Engineer: What surface does this nanobody cover on CyaY, the iron donor protein from Burkholderiales?

Target: MAHSDSPAQRLTLNDLDYHQRTHAILAAVEKHLDRWLEEDVVDIDSQRNGGLLELKLPGGSAIILNTQPPLQELWLACRAGGYHFACMADAAHPQGQWRDTKTGALFTEVLAQALSDQAGMALTLDLPQ

Starting binder: QVQLVESGGGLVQAGGSLRLSCGASGTDFTYRLEGWYRQASGKQRELVASIMDDGSTTYADSVKGRFTISRDNAKNTVYLQMNSLKPEDTAVYYCKAFLVVNGVLRSYWGQGTQVTVSS

In silico complex, binder last:
Amino acid sequence: MAHSDSPAQRLTLNDLDYHQRTHAILAAVEKHLDRWLEEDVVDIDSQRNGGLLELKLPGGSAIILNTQPPLQELWLACRAGGYHFACMADAAHPQGQWRDTKTGALFTEVLAQALSDQAGMALTLDLPQ
Amino acid sequence: QVQLVESGGGLVQAGGSLRLSCGASGTDFTYRLEGWYRQASGKQRELVASIMDDGSTTYADSVKGRFTISRDNAKNTVYLQMNSLKPEDTAVYYCKAFLVVNGVLRSYWGQGTQVTVSS
Repeated sequence: MAHSDSPAQRLTLNDLDYHQRTHAILAAVEKHLDRWLEEDVVDIDSQRNGGLLELKLPGGSAIILNTQPPLQELWLACRAGGYHFACMADAAHPQGQWRDTKTGALFTEVLAQALSDQAGMALTLDLPQ
Repeated sequence: QVQLVESGGGLVQAGGSLRLSCGASGTDFTYRLEGWYRQASGKQRELVASIMDDGSTTYADSVKGRFTISRDNAKNTVYLQMNSLKPEDTAVYYCKAFLVVNGVLRSYWGQGTQVTVSS
């Protein structure tokens, strides 16, 4: 029988780990914004309300990140749509990565694309899982 | 231009209930997220509840089990059902919506409605 890659499996995190991981992601996004401002790359402000982080792009457009503790998901809204991410583990990443629940796309890549589209310039992110 | 209008606030005794409404009107838009925030006198505005475009919801710990957020998509109206009200729920309640208008996702605030819970 041919070996198949193990499908990514949704992890159930304990509450503390979920909180620590998602807040580390939000904090890392905030750090990227601060660095881009300091380096004169782009001026994107943020406003944080608990687990909700609003990104305020030049021209007044927004991107929203929200935590969803009961579902253990991370949510992203941008011009193109709303997306849900869950912590998905496989053999290569047993600790899990945040992946779109419908497509499997990585959160970091979806957010970077949304930022790039709405800022009109290429932006890249390096985020914890 | 999009406008958000809150209603349903007022004076109520502790243990009572109120239902807040936030209606959105104006140009065509695509809804992404709506939330209720509150600001007690001298305090920072805090997120109380949110509802996303797929119907999923979040709640602040202080209101879980007592408050319910819901949305009527046909009426472009979001509701906050507030049960078992306590004096510490006294605040101005604001709705905030993230809407796509002419291809741009922006936030919009209502003007607020006062909720006062007497002991």

Analyst: Mostly a face of beta strands, with adjoining loops and a little helix. Every structure and outcome here is computed, with no experiment behind it. Numbering runs sequentially along each chain, not by an antibody scheme.

Engineer: Binder R32, in CDR1, packs against target A77 and G81 and hydrogen-bonds to the backbone of C78 and R79. T58, in CDR2, grazes target N66, T67 and Q68. True or false: R32I/T58N would favor binding.

Analyst: False; it is predicted to disfavor binding strongly, and no reliable pose emerges. Isoleucine cannot make arginine's side-chain hydrogen bonds, but either mutation could be responsible.

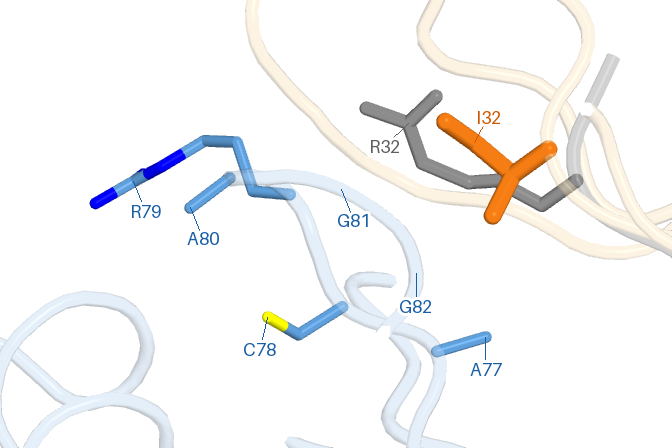
R32I near target A77 to G82, with the old side chain gray, the new one orange and target residues blue. Here and below, any dashes link polar atoms that lie close in one sampled model; a bond that most other predictions lack is treated as absent in the text.

Engineer: Binder M52 rests on target W75. L105, in CDR3, pairs backbones with target A62 and packs against A62, I64 and C78. How does M52L/T58N/L105F affect binding?

Analyst: Predicted strength falls sharply, leaving the binder's placement uncertain. T58N features in both losses, but never alone.

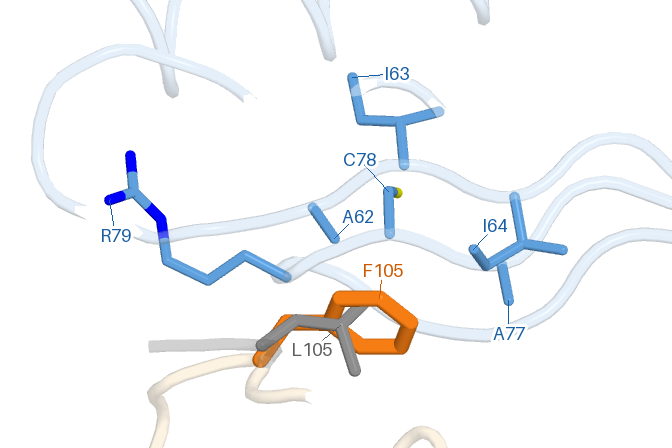
L105F beside target A62, I64 and C78.

Engineer: Binder S56 skims target Q68, L71 and H84, and G103 skims R79. Does binding survive R32W/S56D/G103I intact?

Analyst: No, it is predicted to weaken greatly, with no settled pose. Tryptophan may be too bulky for R32's place against the target backbone.

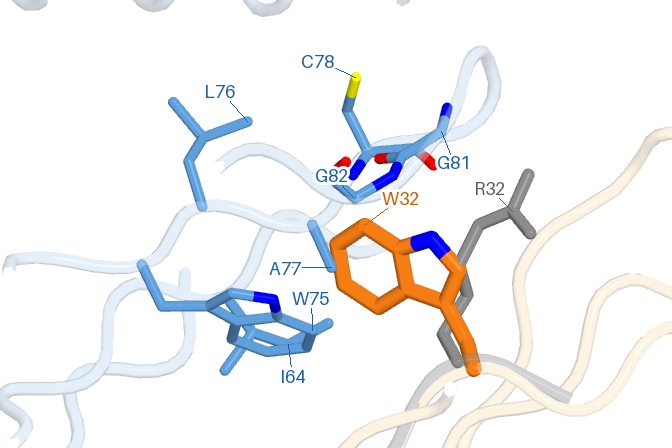
R32W overlaid on the earlier pose, near target A77, C78 and G81.

Engineer: Binder F98 lies against target E54, A62 and I64. Suppose F98I/G103S were introduced. What would happen?

Analyst: Binding would probably weaken considerably. I98 keeps only I64, while S103 still grazes R79. The binder shifts: its M52 reaches target G82 and H84, and its D54 forms a salt bridge with K102, but its L47 loses target N49 and L52, and its S50 loses N66. The gains apparently fail to compensate.

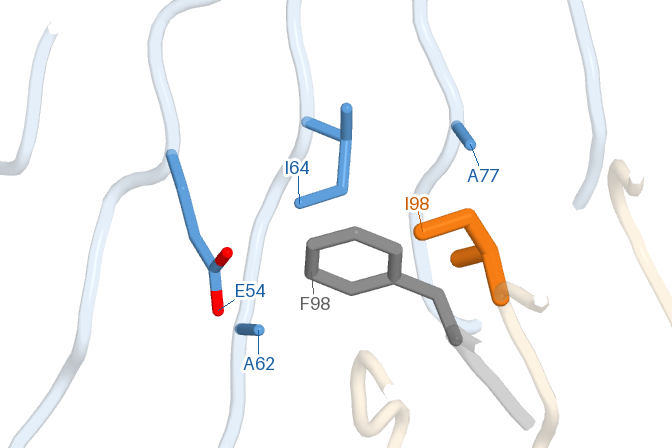
F98I beside target E54, A62 and I64.

Engineer: In CDR2, D53 brushes target W75 and G82, while D54 packs against and hydrogen-bonds to H84. Gain, loss or no change from D53V/D54N/G103R?

Analyst: A large predicted loss, without a dependable pose. Removing two negative charges and adding a positive one may sit poorly near target R79 and K102.

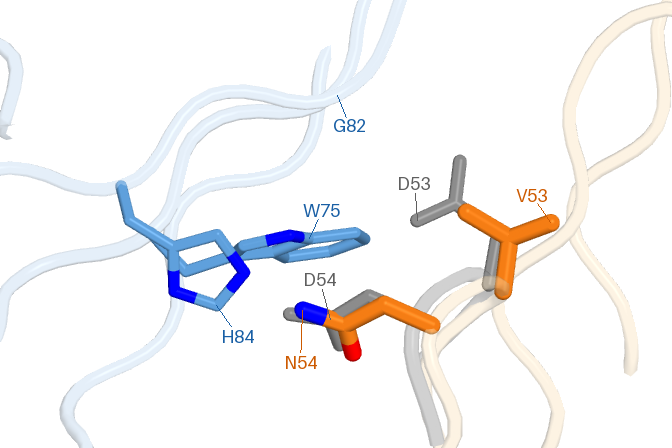
D53V/D54N overlaid on the earlier pose, near target W75, G82 and H84.

Engineer: Back to R32's backbone bonds and S56's light touch. True or false: R32K/S56Y would favor binding.

Analyst: False; predicted binding is far weaker and the pose unresolved. Keeping the charge at 32 is not enough here, though the bulky tyrosine could be the problem.

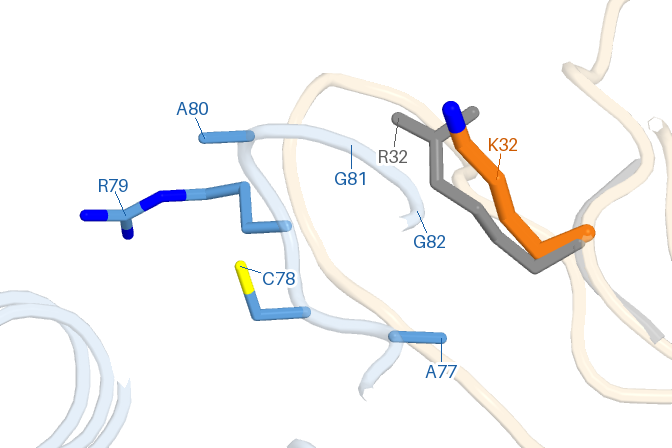
R32K overlaid on the earlier pose, near target A77 to G82.

Engineer: Binder V104 rests on target S61. R106 lies against target G60 and hydrogen-bonds to G59's backbone. What is the impact of G103W/V104T/R106S?

Analyst: Predicted strength drops steeply, with no clear docking. Serine probably lacks arginine's reach, and losing glycine may strain CDR3.

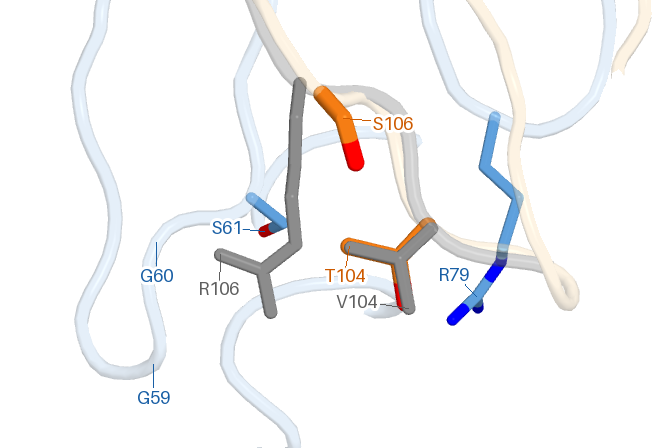
V104T/R106S overlaid on the earlier pose, near target G59, G60 and S61.

Engineer: Binder L33 packs against target L52, and binder K96 forms a salt bridge with target E54. Does binding survive L33G/K96Y/V104M intact?

Analyst: No, it is expected to weaken severely, and the pose is uncertain. Removing a hydrophobic side chain and a charge pair together is a plausible cause.

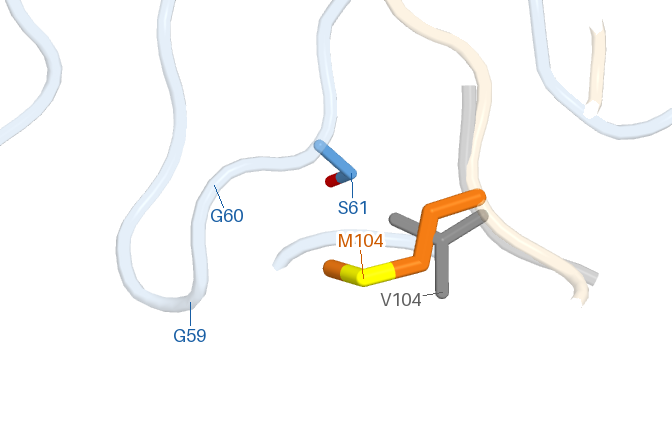
V104M beside target G59, G60 and S61.

Engineer: Suppose L33I/R106K were introduced, at those contacts with target L52 and G59/G60?

Analyst: Binding would probably be much weaker, with no trustworthy pose. Both mutations are conservative, so shape may matter, but the contacts offer no explanation.

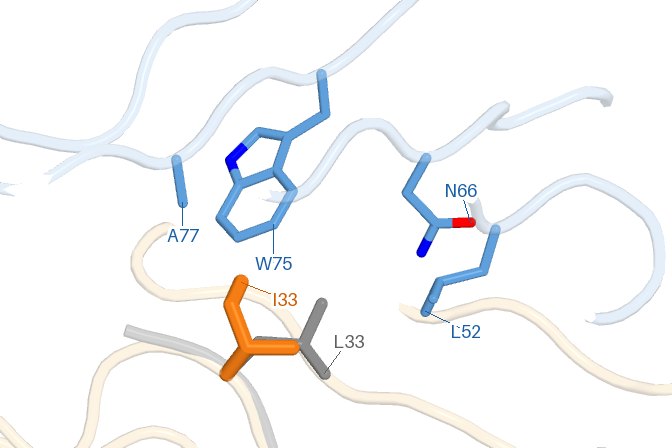
L33I overlaid on the earlier pose, near target L52, N66, W75 and A77.

Engineer: S56R/F98W/V104S alters the binder's contacts near target H84, I64 and S61. Gain, loss or no change?

Analyst: A predicted loss, though a milder one. R56 packs against target L71 and H84, hydrogen-bonds to H84 and forms a salt bridge with E73. W98 keeps E54 and I64 and adds a hydrogen bond to E54, but loses A62. S104 hardly reaches S61, and binder D54 stops packing against H84. Lost packing may outweigh the new polar bonds.

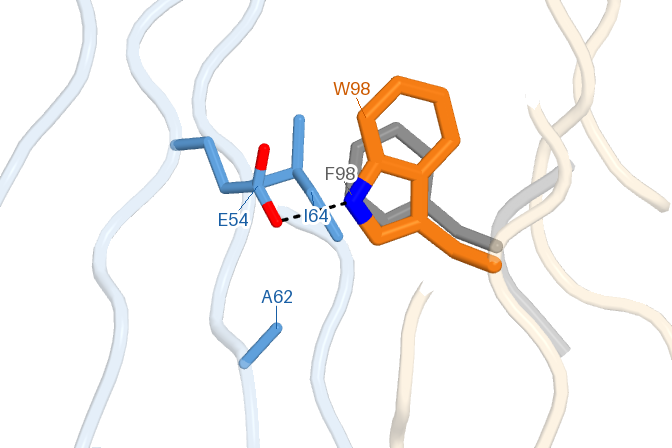
F98W beside target E54, A62 and I64.

Engineer: R32I/D53E/S56N changes the residue bonded to target C78 and R79, plus two light CDR2 contacts. True or false: it would favor binding.

Analyst: False; predicted binding suffers badly, and no firm pose appears. The individual effects cannot be separated. The starting binder remains the best design so far.

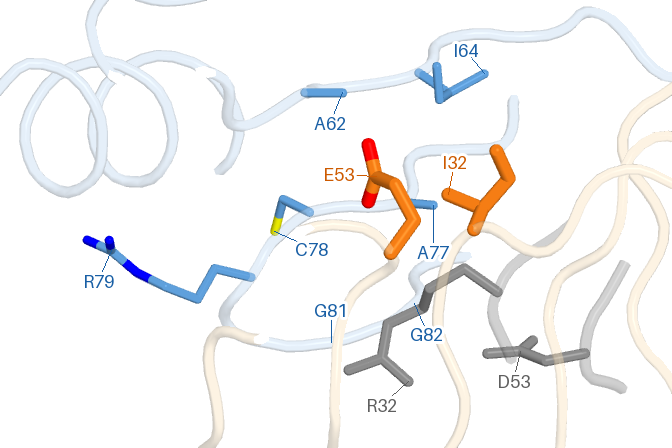
R32I/D53E near target A77, C78, R79, G81 and G82.

Engineer: Binder F98 and L105 both touch target A62 and I64, and R32 touches A77 and G81. How does R32I/F98G/L105F affect binding?

Analyst: Predicted strength rises greatly, and all three mutations carry forward. I32 still packs against A77 and G81, without the hydrogen bonds. G98 makes no steady contact. F105 keeps leucine's contacts, including the backbone pairing, and adds A77 and R79.

The pose shifts: binder L33 gains target A77 and M52 gains G82 and Y83, while binder L47 and S50 lose their holds on target N49, L52 and N66. R32I and L105F each appeared in losing designs, so context matters. Perhaps removing the ring at 98 makes room for one at 105, but no mutation is isolated.

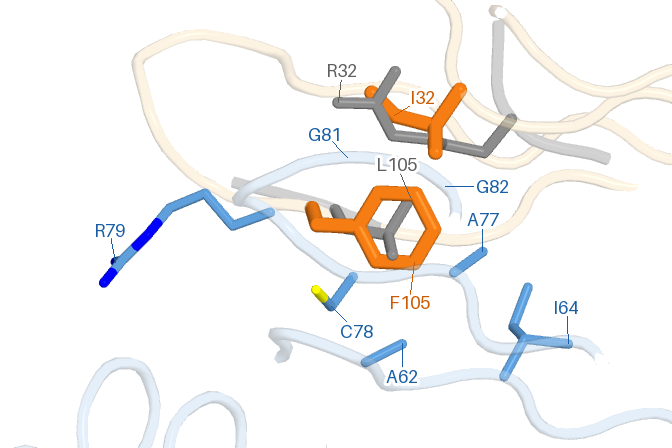
R32I/L105F beside target A62, I64, A77, C78, R79 and G81.

Engineer: Now binder S50 grazes target Q68 and W75, D53 hydrogen-bonds to G82's backbone, and S107 hydrogen-bonds to E54. Does binding survive S50Q/D53H/S107N intact?

Analyst: No, it is predicted to fall far below the best design so far, without a convincing pose. All three side chains grow, perhaps crowding the interface or breaking D53's bond.

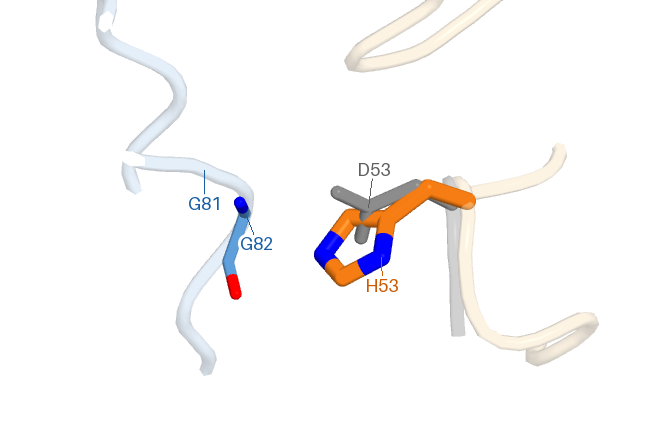
D53H overlaid on the earlier pose, near target G81 and G82.

Engineer: Suppose D53K/G103F/F105G were introduced, changing the contacts with target G82, R79 and the patch around I64?

Analyst: Binding would probably weaken drastically; the placement is unresolved. Glycine removes F105's broad packing, and lysine cannot accept a hydrogen bond as aspartate does. Either could contribute.

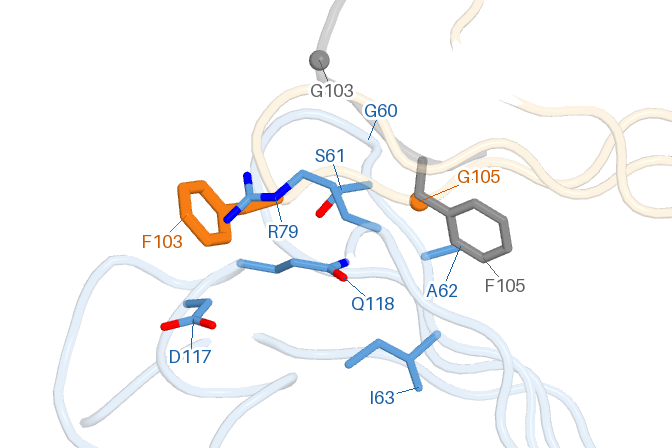
G103F/F105G overlaid on the earlier pose, near target S61, A62, I63 and R79.

Engineer: Binder V100 now rests on target R79, V104 on S61, and D53 still bonds to G82. Gain, loss or no change from D53N/V100P/V104L?

Analyst: A large predicted loss. L104 keeps S61, but N53 and P100 have no steady contact. Binder D54 stops packing against target K102, and R106 loses a hydrogen bond to G60's backbone. Proline may distort CDR3, and asparagine appears not to replace aspartate here.

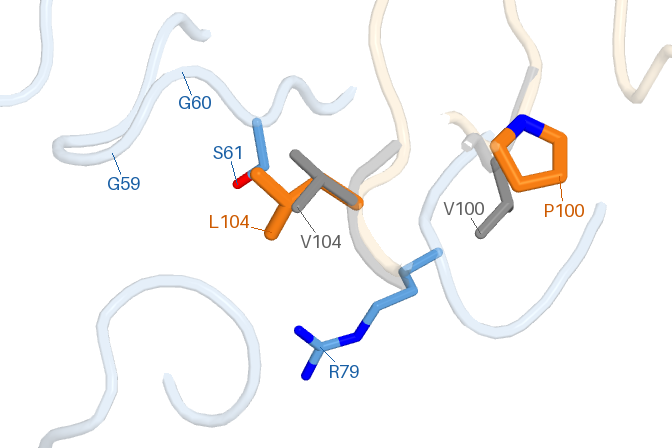
V100P/V104L near target G59, G60, S61 and R79.

Engineer: Binder M52 packs against target W75, G82 and Y83, and S107 bonds to E54. True or false: M52L/S107G would favor binding.

Analyst: True; predicted binding improves, and both mutations are kept. Binder L52 retains W75 and G82 and trades Y83 for H84. G107 gives up the hydrogen bond, only skimming E54, A62 and I64. Binder S50 gains a hydrogen bond to target Q68, and K96 and W109 pack against target L52, although binder D54 loses its packing against K102. Glycine may let the binder settle closer, but the credit cannot be divided.

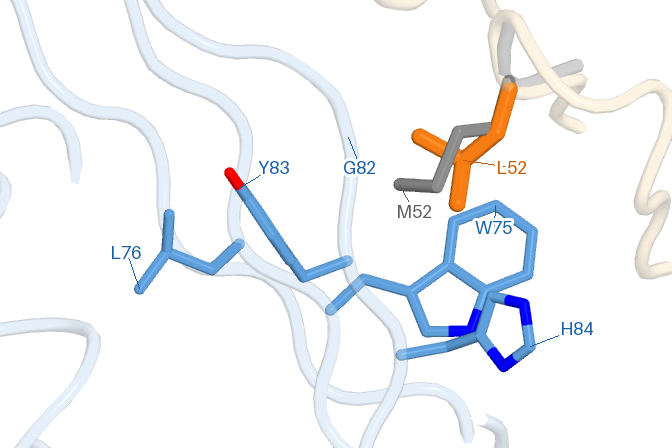
M52L beside target W75, G82, Y83 and H84.

Engineer: Which design is best overall?

Analyst: That one, R32I/M52L/F98G/L105F/S107G relative to the start. Its predicted binding is far better, and its modelled interface is confident.

Final binder: QVQLVESGGGLVQAGGSLRLSCGASGTDFTYILEGWYRQASGKQRELVASILDDGSTTYADSVKGRFTISRDNAKNTVYLQMNSLKPEDTAVYYCKAGLVVNGVFRGYWGQGTQVTVSS

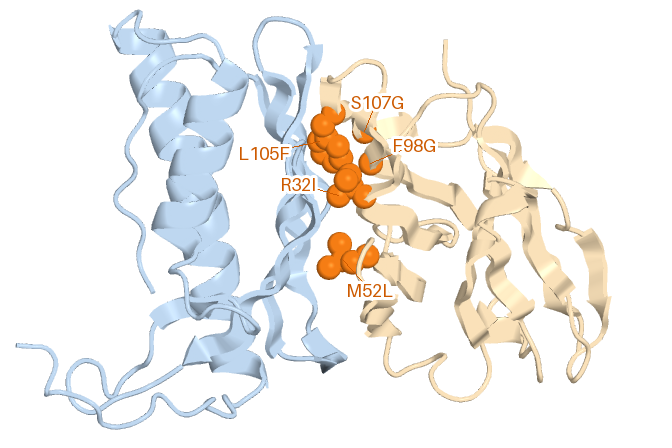
The final complex, target pale blue and binder pale orange, with side chains that differ from the start as orange spheres.

Engineer: What does this target want from a binder?

Analyst: The predictions favor hydrophobic cover over its strands. Binder F105 spreads across target A62 to I64 and A77 to R79, pairing backbones with A62. Binder I32, L33 and L52 cover target A77, G81 and W75, while framework Y37 and W109 meet target L52. Glycines at binder 98 and 107 accompany this fit.

They also favor keeping polar anchors: binder D53 to target G82's backbone, D54 to H84 and K102, S50 to Q68, K96 to E54, and R106 to G60's backbone. Small S56 and T58 lie against target W75, and V104 against S61.

They disfavor designs that replace binder D53, S56, G103 or V104, strip the ring from 105, or add polar bonds at the cost of packing. Since mutations always came in groups, those warnings apply to combinations rather than to any single position.